# Editing a minibinder against a DUF2750 protein

The target is a DUF2750 domain-containing protein from Alteromonadaceae, and the binder has 89 residues. All structures and outcomes here are computed predictions, with no experimental check.

Target sequence: MATAIPTDVETLIENIRIEQFWWDGVQIKIPFHCVYACIPNPVADEWKLINGVKVPLIRVDKYLIPLWDPFHQNMSEMPKLAVVISHHKGNQFGLFAYPADHIDEHIMLSYDEWFETQSSFQ

Starting design: SRTLEEKAEILVDLAIESAGGIQKKRIEFYTNVFEKLAKANSPDSIELLELSLEIFKERLKKDPNSPVIKQFIDNIEYLLDKVESGAYN

Predicted structure:
Amino acid sequence: MATAIPTDVETLIENIRIEQFWWDGVQIKIPFHCVYACIPNPVADEWKLINGVKVPLIRVDKYLIPLWDPFHQNMSEMPKLAVVISHHKGNQFGLFAYPADHIDEHIMLSYDEWFETQSSFQ
Amino acid sequence: SRTLEEKAEILVDLAIESAGGIQKKRIEFYTNVFEKLAKANSPDSIELLELSLEIFKERLKKDPNSPVIKQFIDNIEYLLDKVESGAYN
């Protein structure tokens, strides 16, 4: 049955837009609605030692947030990009960042494809 | 396949999640999506827009001080007024 809804709107509804980033040879996939900002050449306001890992803190709007290596390695230098990720727990809003070398073109996955990807991780 | 109501639920969820923290660029992004529905001015597009508005209003009852939800409601009501006035005929 033909639909009169614009195709690009239909695609956005039927699929989830996934932003793709590369860090240290690994591709990281984040839903578009979770990406708060992408900051080129981030600058550390301060550094903290968290569980034995040296973590730079960067300022994003009114927030001072960790730039967190997903592999729990010490960062020897600041990355070319910080991908700022939002999360919500109830009514609480929070931000953190992953480092990235570059951003790839986004992809569209069906919700089934995305949930299967998520359910295979524990 | 999804009903229009199910599609509206997804679209509203995406809009609210993405615009969290009152992120103006994401409010603009989804307002443009709603505007595309208004400009298409087809029965299904307008029904989807109207269902989205109803769902935003229901979500506002659960979070009555949300500036994001209020902004989307205002934007969609403006678009529907333009549709009714014949602006997109």

The binder's helix 1 lies against target Ile13 and His33, while binder Arg2 and Lys7 form salt bridges with target Glu14 and Glu10. Binder Gln23 and Arg26 hydrogen-bond to the target's backbone. Helix 2 covers target Val9, and helix 3 reaches target Ala4 and Ile5.

Each design edits the binder and is compared with the baseline, the best design so far.

## Design 1

In what direction, if any, would valine in place of Ile10, leucine in place of Ile22 and alanine in place of Asp74 move predicted binding?

Prediction: Upward. In helix 1, the smaller Val10 keeps target Ile13 but releases target Tyr111, which binder Arg2 now touches. Positions 22 (a loop) and 74 (helix 4) make no lasting target contact before or after, so the contacts leave the gain unexplained. All three edits enter the baseline.

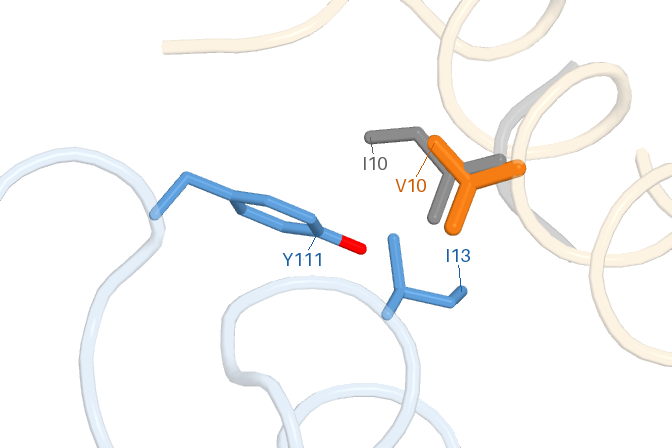
Valine in place of Ile10 near target Ile13 and Tyr111, with the old side chain gray, the new orange and the target blue. Here and below, any dashes link polar atoms that lie close in one sampled model; the discussion ignores those that don't recur across predictions.

## Design 2

Gain, loss or no change in predicted binding from serine in place of Leu11, lysine in place of Arg26 and asparagine in place of Ser42?

Prediction: A large loss, with no reliable placement on the target. In the baseline, Leu11 rests on target Ile13, Arg26 bonds to the backbone of target Phe32 and Val35, and loop residue Ser42 to that of target Ala4. Small, polar serine may cover Ile13 poorly, but no edit is isolated.

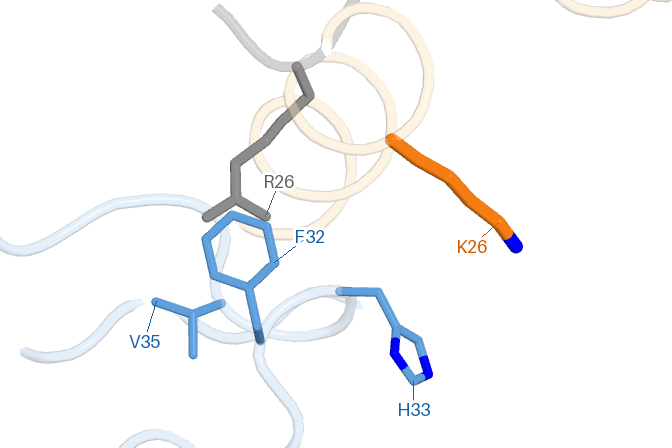
Lysine in place of Arg26, overlaid on the earlier pose, near target Phe32, His33 and Val35.

## Design 3

Is the design with histidine in place of Arg2 and tyrosine in place of Leu11 predicted to bind more strongly?

Prediction: No, it appears to bind far more weakly, and its position is uncertain. Shorter and usually neutral, histidine probably cannot sustain Arg2's salt bridge to target Glu14. Tyrosine may also crowd target Ile13.

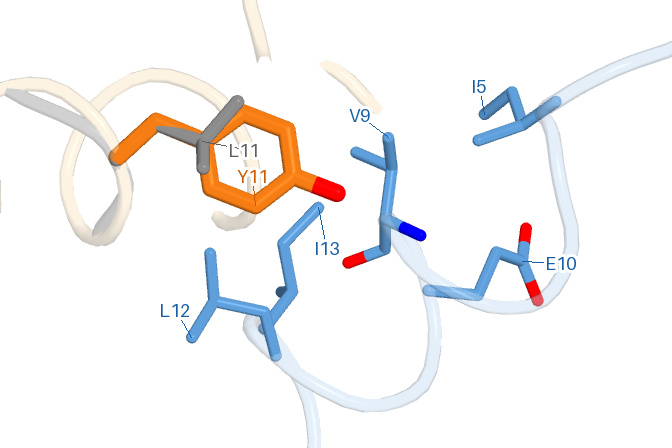
Tyrosine in place of Leu11, overlaid on the earlier pose, near target Val9, Glu10 and Ile13.

## Design 4

Which way, if any, would aspartate in place of Glu17 move predicted binding?

Prediction: Downward. This helix 1 residue still touches target His33 but loses the baseline's hydrogen bond to target His88. The charge is unchanged, so reach is the likely problem: aspartate is one carbon shorter.

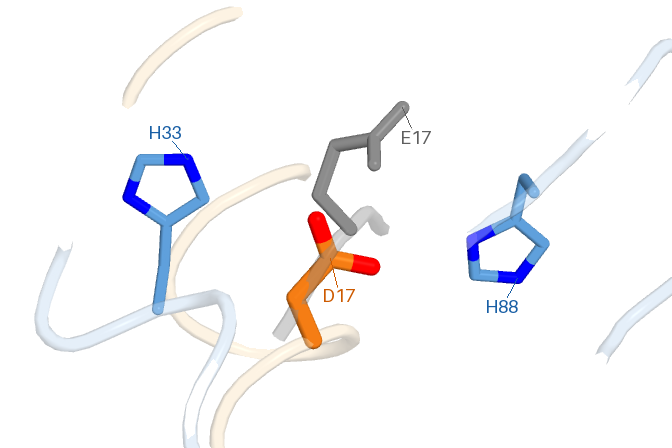
Aspartate in place of Glu17 near target His33 and His88.

## Design 5

Gain, loss or no change in modelled binding from isoleucine in place of Val10 and aspartate in place of Tyr30?

Prediction: A large loss, leaving no trustworthy pose. The starting design already sits against target Ile13 with Ile10, so suspicion falls on Asp30. It puts a charge in helix 2 where tyrosine grazes the hydrophobic target Leu12.

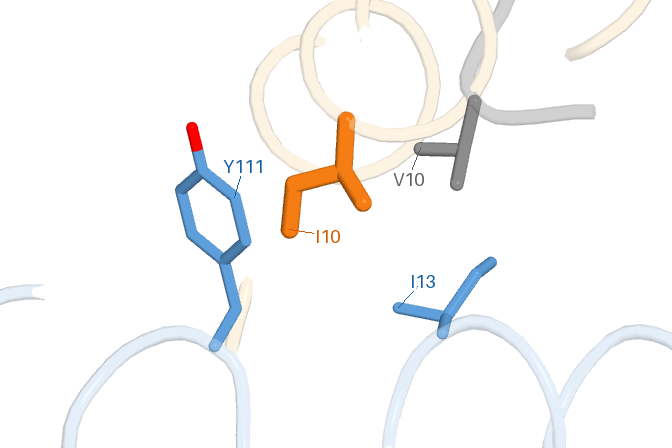
Isoleucine in place of Val10 near target Ile13 and Tyr111.

## Design 6

Is stronger binding predicted with phenylalanine in place of Arg26, tyrosine in place of Lys36 and isoleucine in place of Lys62?

Prediction: No, it appears far weaker, with no dependable docking. Phenylalanine's ring cannot donate Arg26's hydrogen bonds, and tyrosine cannot replace the salt bridge from Lys36, in helix 2, to target Asp8. Either could matter. Lys62, in helix 3, only brushes target Asn91.

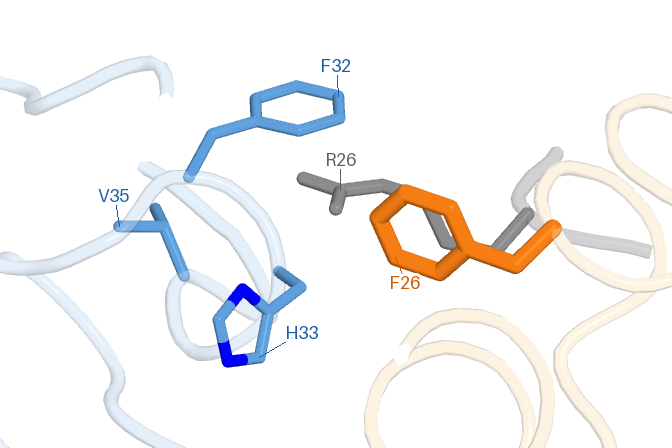
Phenylalanine in place of Arg26 near target Phe32, His33 and Val35.

## Design 7

In what direction, if any, would leucine in place of Lys7 and glutamine in place of Ile16 move predicted binding?

Prediction: Sharply downward, and the pose is unresolved. Lys7 lays its carbon chain on target Ile13 and pairs its charge with target Glu10; leucine could do only the first. Ile16 hardly meets target His88, though replacing it might disturb helix 1.

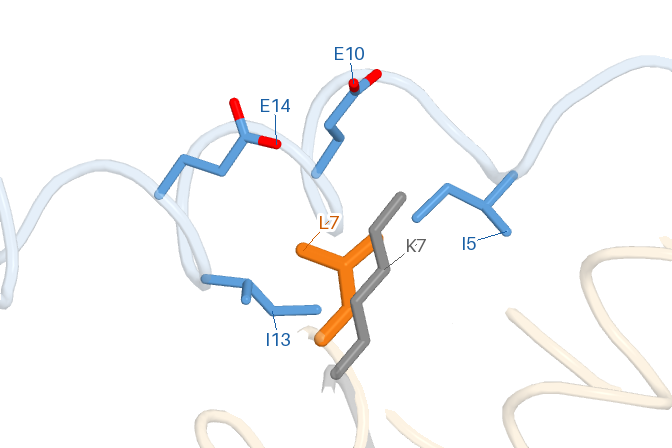
Leucine in place of Lys7 near target Glu10, Ile13 and Glu14.

## Design 8

Gain, loss or no change in predicted binding from aspartate in place of Leu14 and glutamate in place of Gln23?

Prediction: A large loss, without a credible pose. Aspartate removes the hydrophobic surface that Leu14 presents to target His33. In the loop, glutamate lacks the amide donor that Gln23 may use to bond with the backbone of target Tyr36.

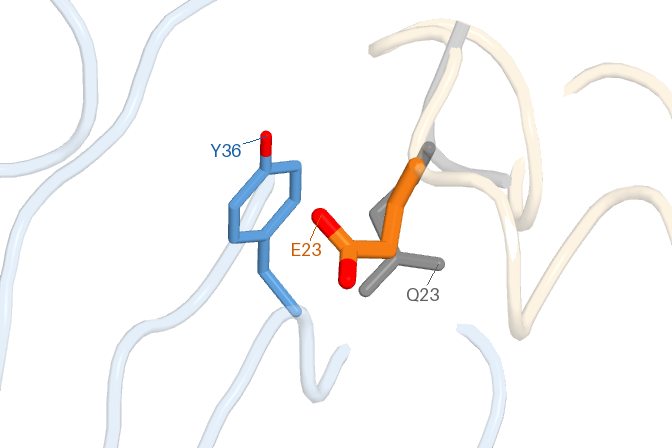
Glutamate in place of Gln23, overlaid on the earlier pose, near target Tyr36.

## Design 9

Is the design with methionine in place of Gln23 and glutamate in place of both Tyr30 and Lys36 predicted to bind more strongly?

Prediction: No, it appears to bind far more weakly and cannot be placed reliably. Methionine gives up the polar group facing target Tyr36, Glu30 brings charge near target Leu12, and Glu36 would likely repel target Asp8. Any of these could contribute.

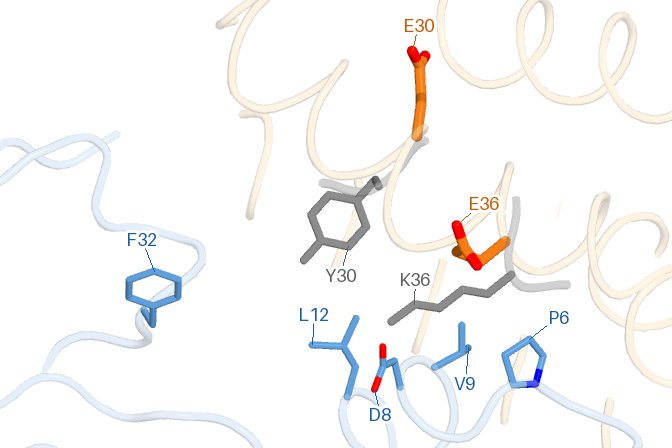
Glutamate in place of Lys36 and Tyr30 near target Asp8, Val9 and Leu12.

## Design 10

Which way, if any, would tyrosine in place of Lys7 and leucine in place of Ser18 move modelled binding?

Prediction: Steeply downward, with the docking in doubt. Again the charge facing target Glu10 disappears. Leucine may also be too large where Ser18, in helix 1, meets target His33.

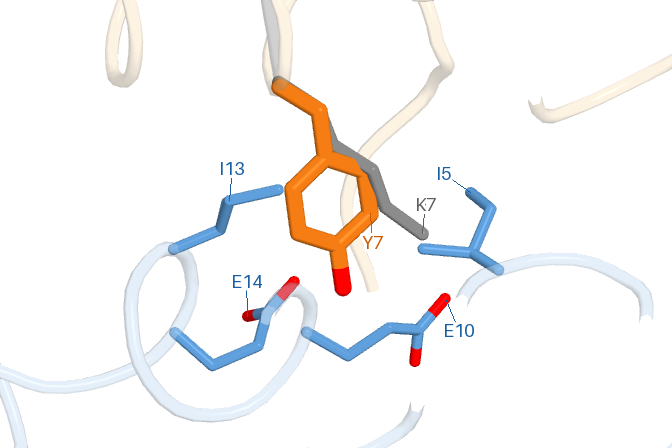
Tyrosine in place of Lys7, overlaid on the earlier pose, near target Glu10, Ile13 and Glu14.

## Design 11

Gain, loss or no change in predicted binding from glutamine in place of Gly20 and lysine in place of Arg26?

Prediction: Gain. Gly20, in a loop, only skims the target, whereas glutamine hydrogen-bonds to target His88 and lies against it and Phe93. Lys26 preserves arginine's backbone bonds and its contact with target Phe32, suggesting that design 2 suffers from its other edits.

Binder Phe29 and Tyr30 gain contacts with target Leu12 and Phe32 respectively, while Arg2, Val33 and Ser42 lose some packing. Gln20 is a plausible but unproven source of the gain. Both edits join the baseline.

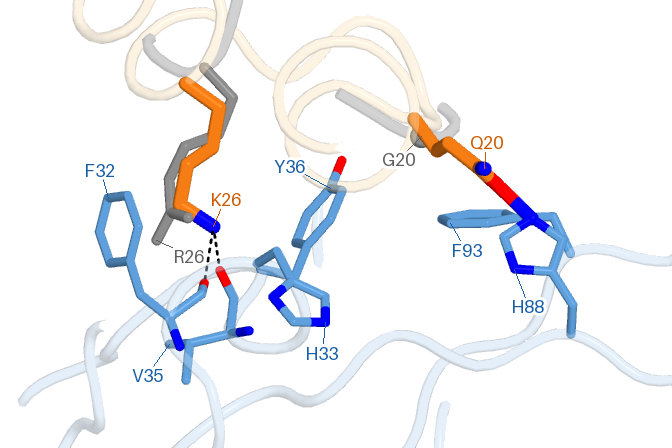
Lysine in place of Arg26 and glutamine in place of Gly20 near target Phe32, Val35, His88 and Phe93.

## Design 12

Is the design with isoleucine in place of Val10 predicted to bind more strongly?

Prediction: No, it appears comparable. Both branched hydrophobic residues rest on target Ile13, which further implicates Asp30 in design 5. The baseline keeps valine.

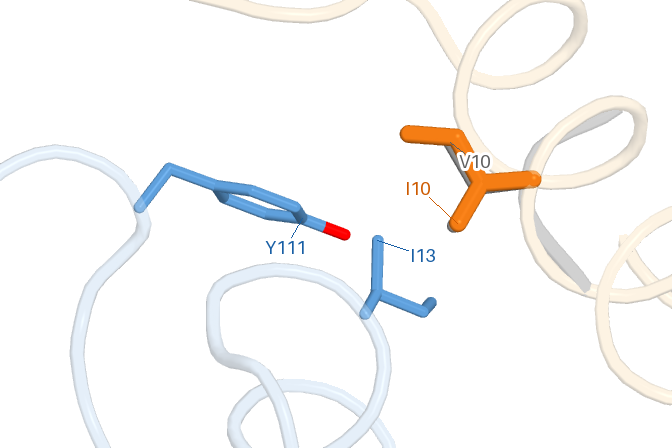
Isoleucine in place of Val10 near target Ile13 and Tyr111.

## Design 13

In what direction, if any, would methionine in place of Leu11 move predicted binding?

Prediction: Downward. Methionine still meets target Ile13, and the binder gains contacts with target Ala4, but binder Tyr30 leaves target Phe32. Leucine's compact, branched shape may fit better than a flexible chain, though the contacts do not settle this.

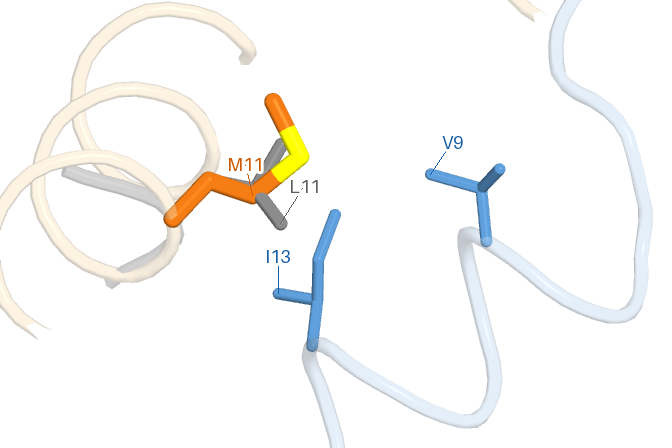
Methionine in place of Leu11 near target Val9 and Ile13.

## Design 14

Gain, loss or no change in modelled binding from glycine in place of Ser18 and threonine in place of Val33?

Prediction: Essentially no change. Glycine nearly loses touch with target His33, while threonine, shaped much like valine, maintains helix 2's contact with target Val9. Neither edit is kept.

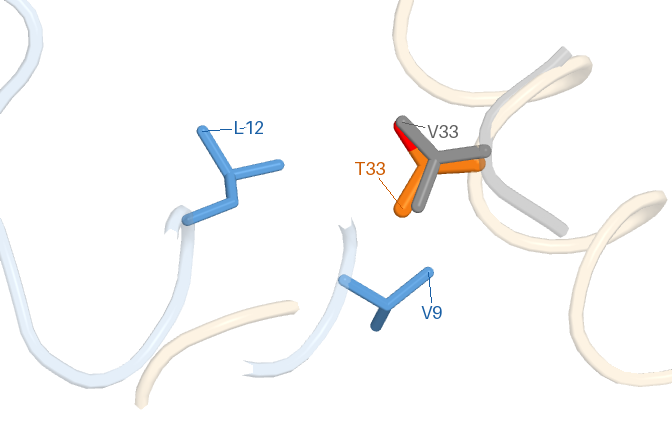
Threonine in place of Val33 near target Val9 and Leu12.

## Design 15

Is stronger binding predicted with leucine in place of Phe29, tryptophan in place of Tyr30 and leucine in place of Ala40?

Prediction: No, it appears far weaker. Along helix 2, Leu29 keeps target Phe32 but loses Leu12, and Trp30 leaves target Phe32 and only grazes Leu12. Leu40 adds target Ile5 to its Pro6 contact, yet binder Gln23 loses its backbone bond to target Tyr36. The reshaped helix face may sit less well.

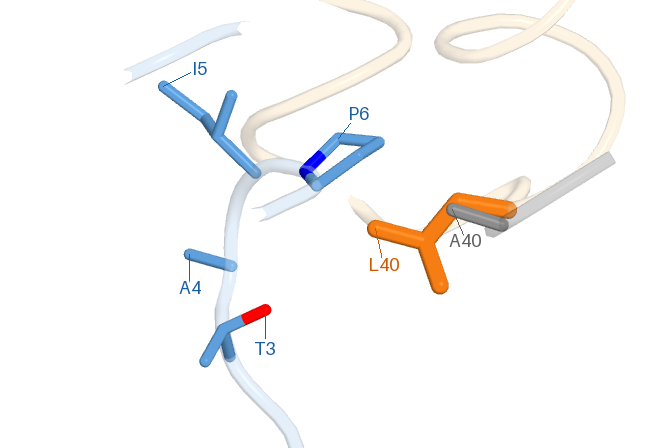
Leucine in place of Ala40 near target Ile5 and Pro6.

## Design 16

Which way, if any, would asparagine in place of Gln23 move predicted binding?

Prediction: Upward. The shorter amide keeps both the packing and the backbone bond with target Tyr36, and binder Ser42 gains a bond to the backbone of target Thr3. Having less flexibility to lose on binding may help. Asn23 enters the baseline.

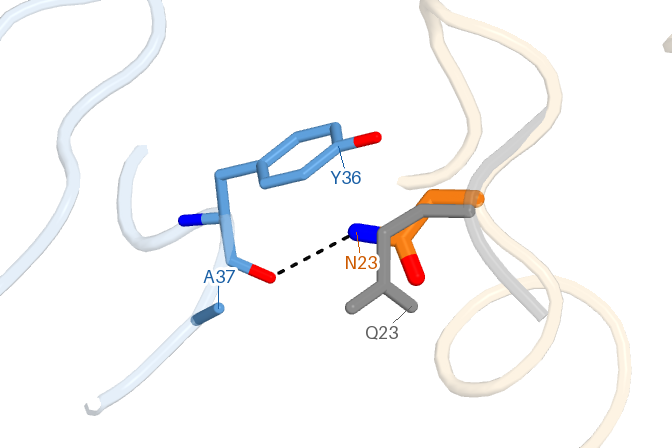
Asparagine in place of Gln23 near target Tyr36 and Ala37.

## Design 17

Gain, loss or no change in predicted binding from valine in place of Leu14, isoleucine in place of Ser18 and tyrosine in place of Leu37?

Prediction: A large loss, with no convincing pose. Valine and isoleucine reshape the surface facing target His33, and both suit helices less well than leucine. In helix 2, tyrosine may be too bulky where Leu37 meets target Val9.

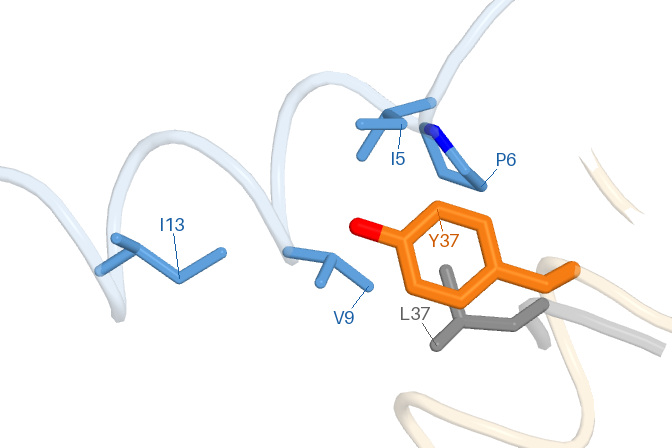
Tyrosine in place of Leu37, overlaid on the earlier pose, near target Pro6, Val9 and Ile13.

## Design 18

With Asn23 present, is stronger binding predicted for isoleucine in place of Val10?

Prediction: No, it appears comparable. Position 10 still touches target Ile13. Binder Glu17 gains packing on target His88, while binder Gln20 and Ser42 lose their hydrogen bonds to target His88 and Thr3. Valine stays.

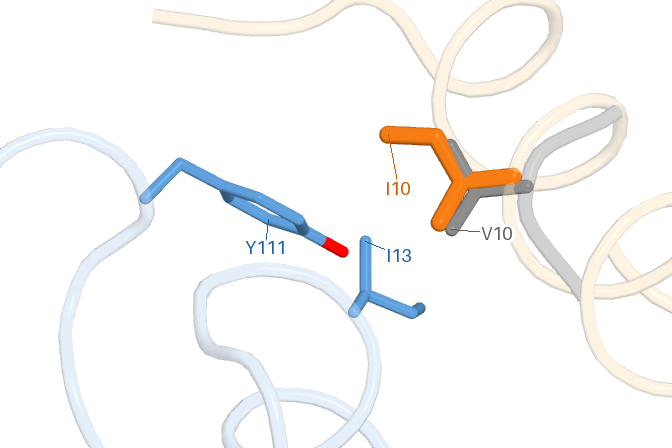
Isoleucine in place of Val10 near target Ile13 and Tyr111.

## What the predictions favor

Design 16 is the best overall, with a confidently modelled interface and predicted binding far above the start. It carries Val10, Gln20, Leu22, Asn23, Lys26 and Ala74.

Final design: SRTLEEKAEVLVDLAIESAQGLNKKKIEFYTNVFEKLAKANSPDSIELLELSLEIFKERLKKDPNSPVIKQFIANIEYLLDKVESGAYN

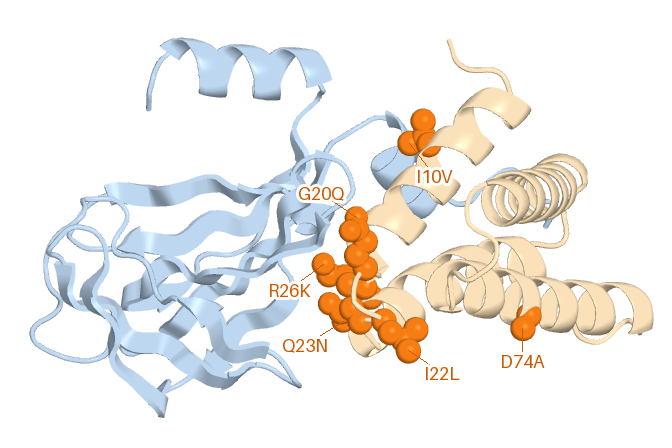
The final complex, with the target pale blue, the binder pale orange and changed side chains as orange spheres.

The predictions favor moderately sized hydrophobic binder residues over target Val9, Ile13 and His33: valine or isoleucine at 10, and leucine at 11, 14 and 37. Binder Phe29 covers target Leu12 and Phe32. Positive charges at binder positions 2, 7 and 36 complement target Glu14, Glu10 and Asp8.

Polar contacts appear to need the right reach: binder Glu17 and Gln20 for target His88, Asn23 for the backbone of target Tyr36, and lysine or arginine at 26 for the backbone of target Phe32 and Val35.

The clearest edits to avoid are aspartate at 17 and methionine at 11, each predicted to weaken binding alone. Combined edits also argue, less directly, against removing the salt bridges, placing acids at 14, 23 or 30, and adding bulk at 18, 37 or 40.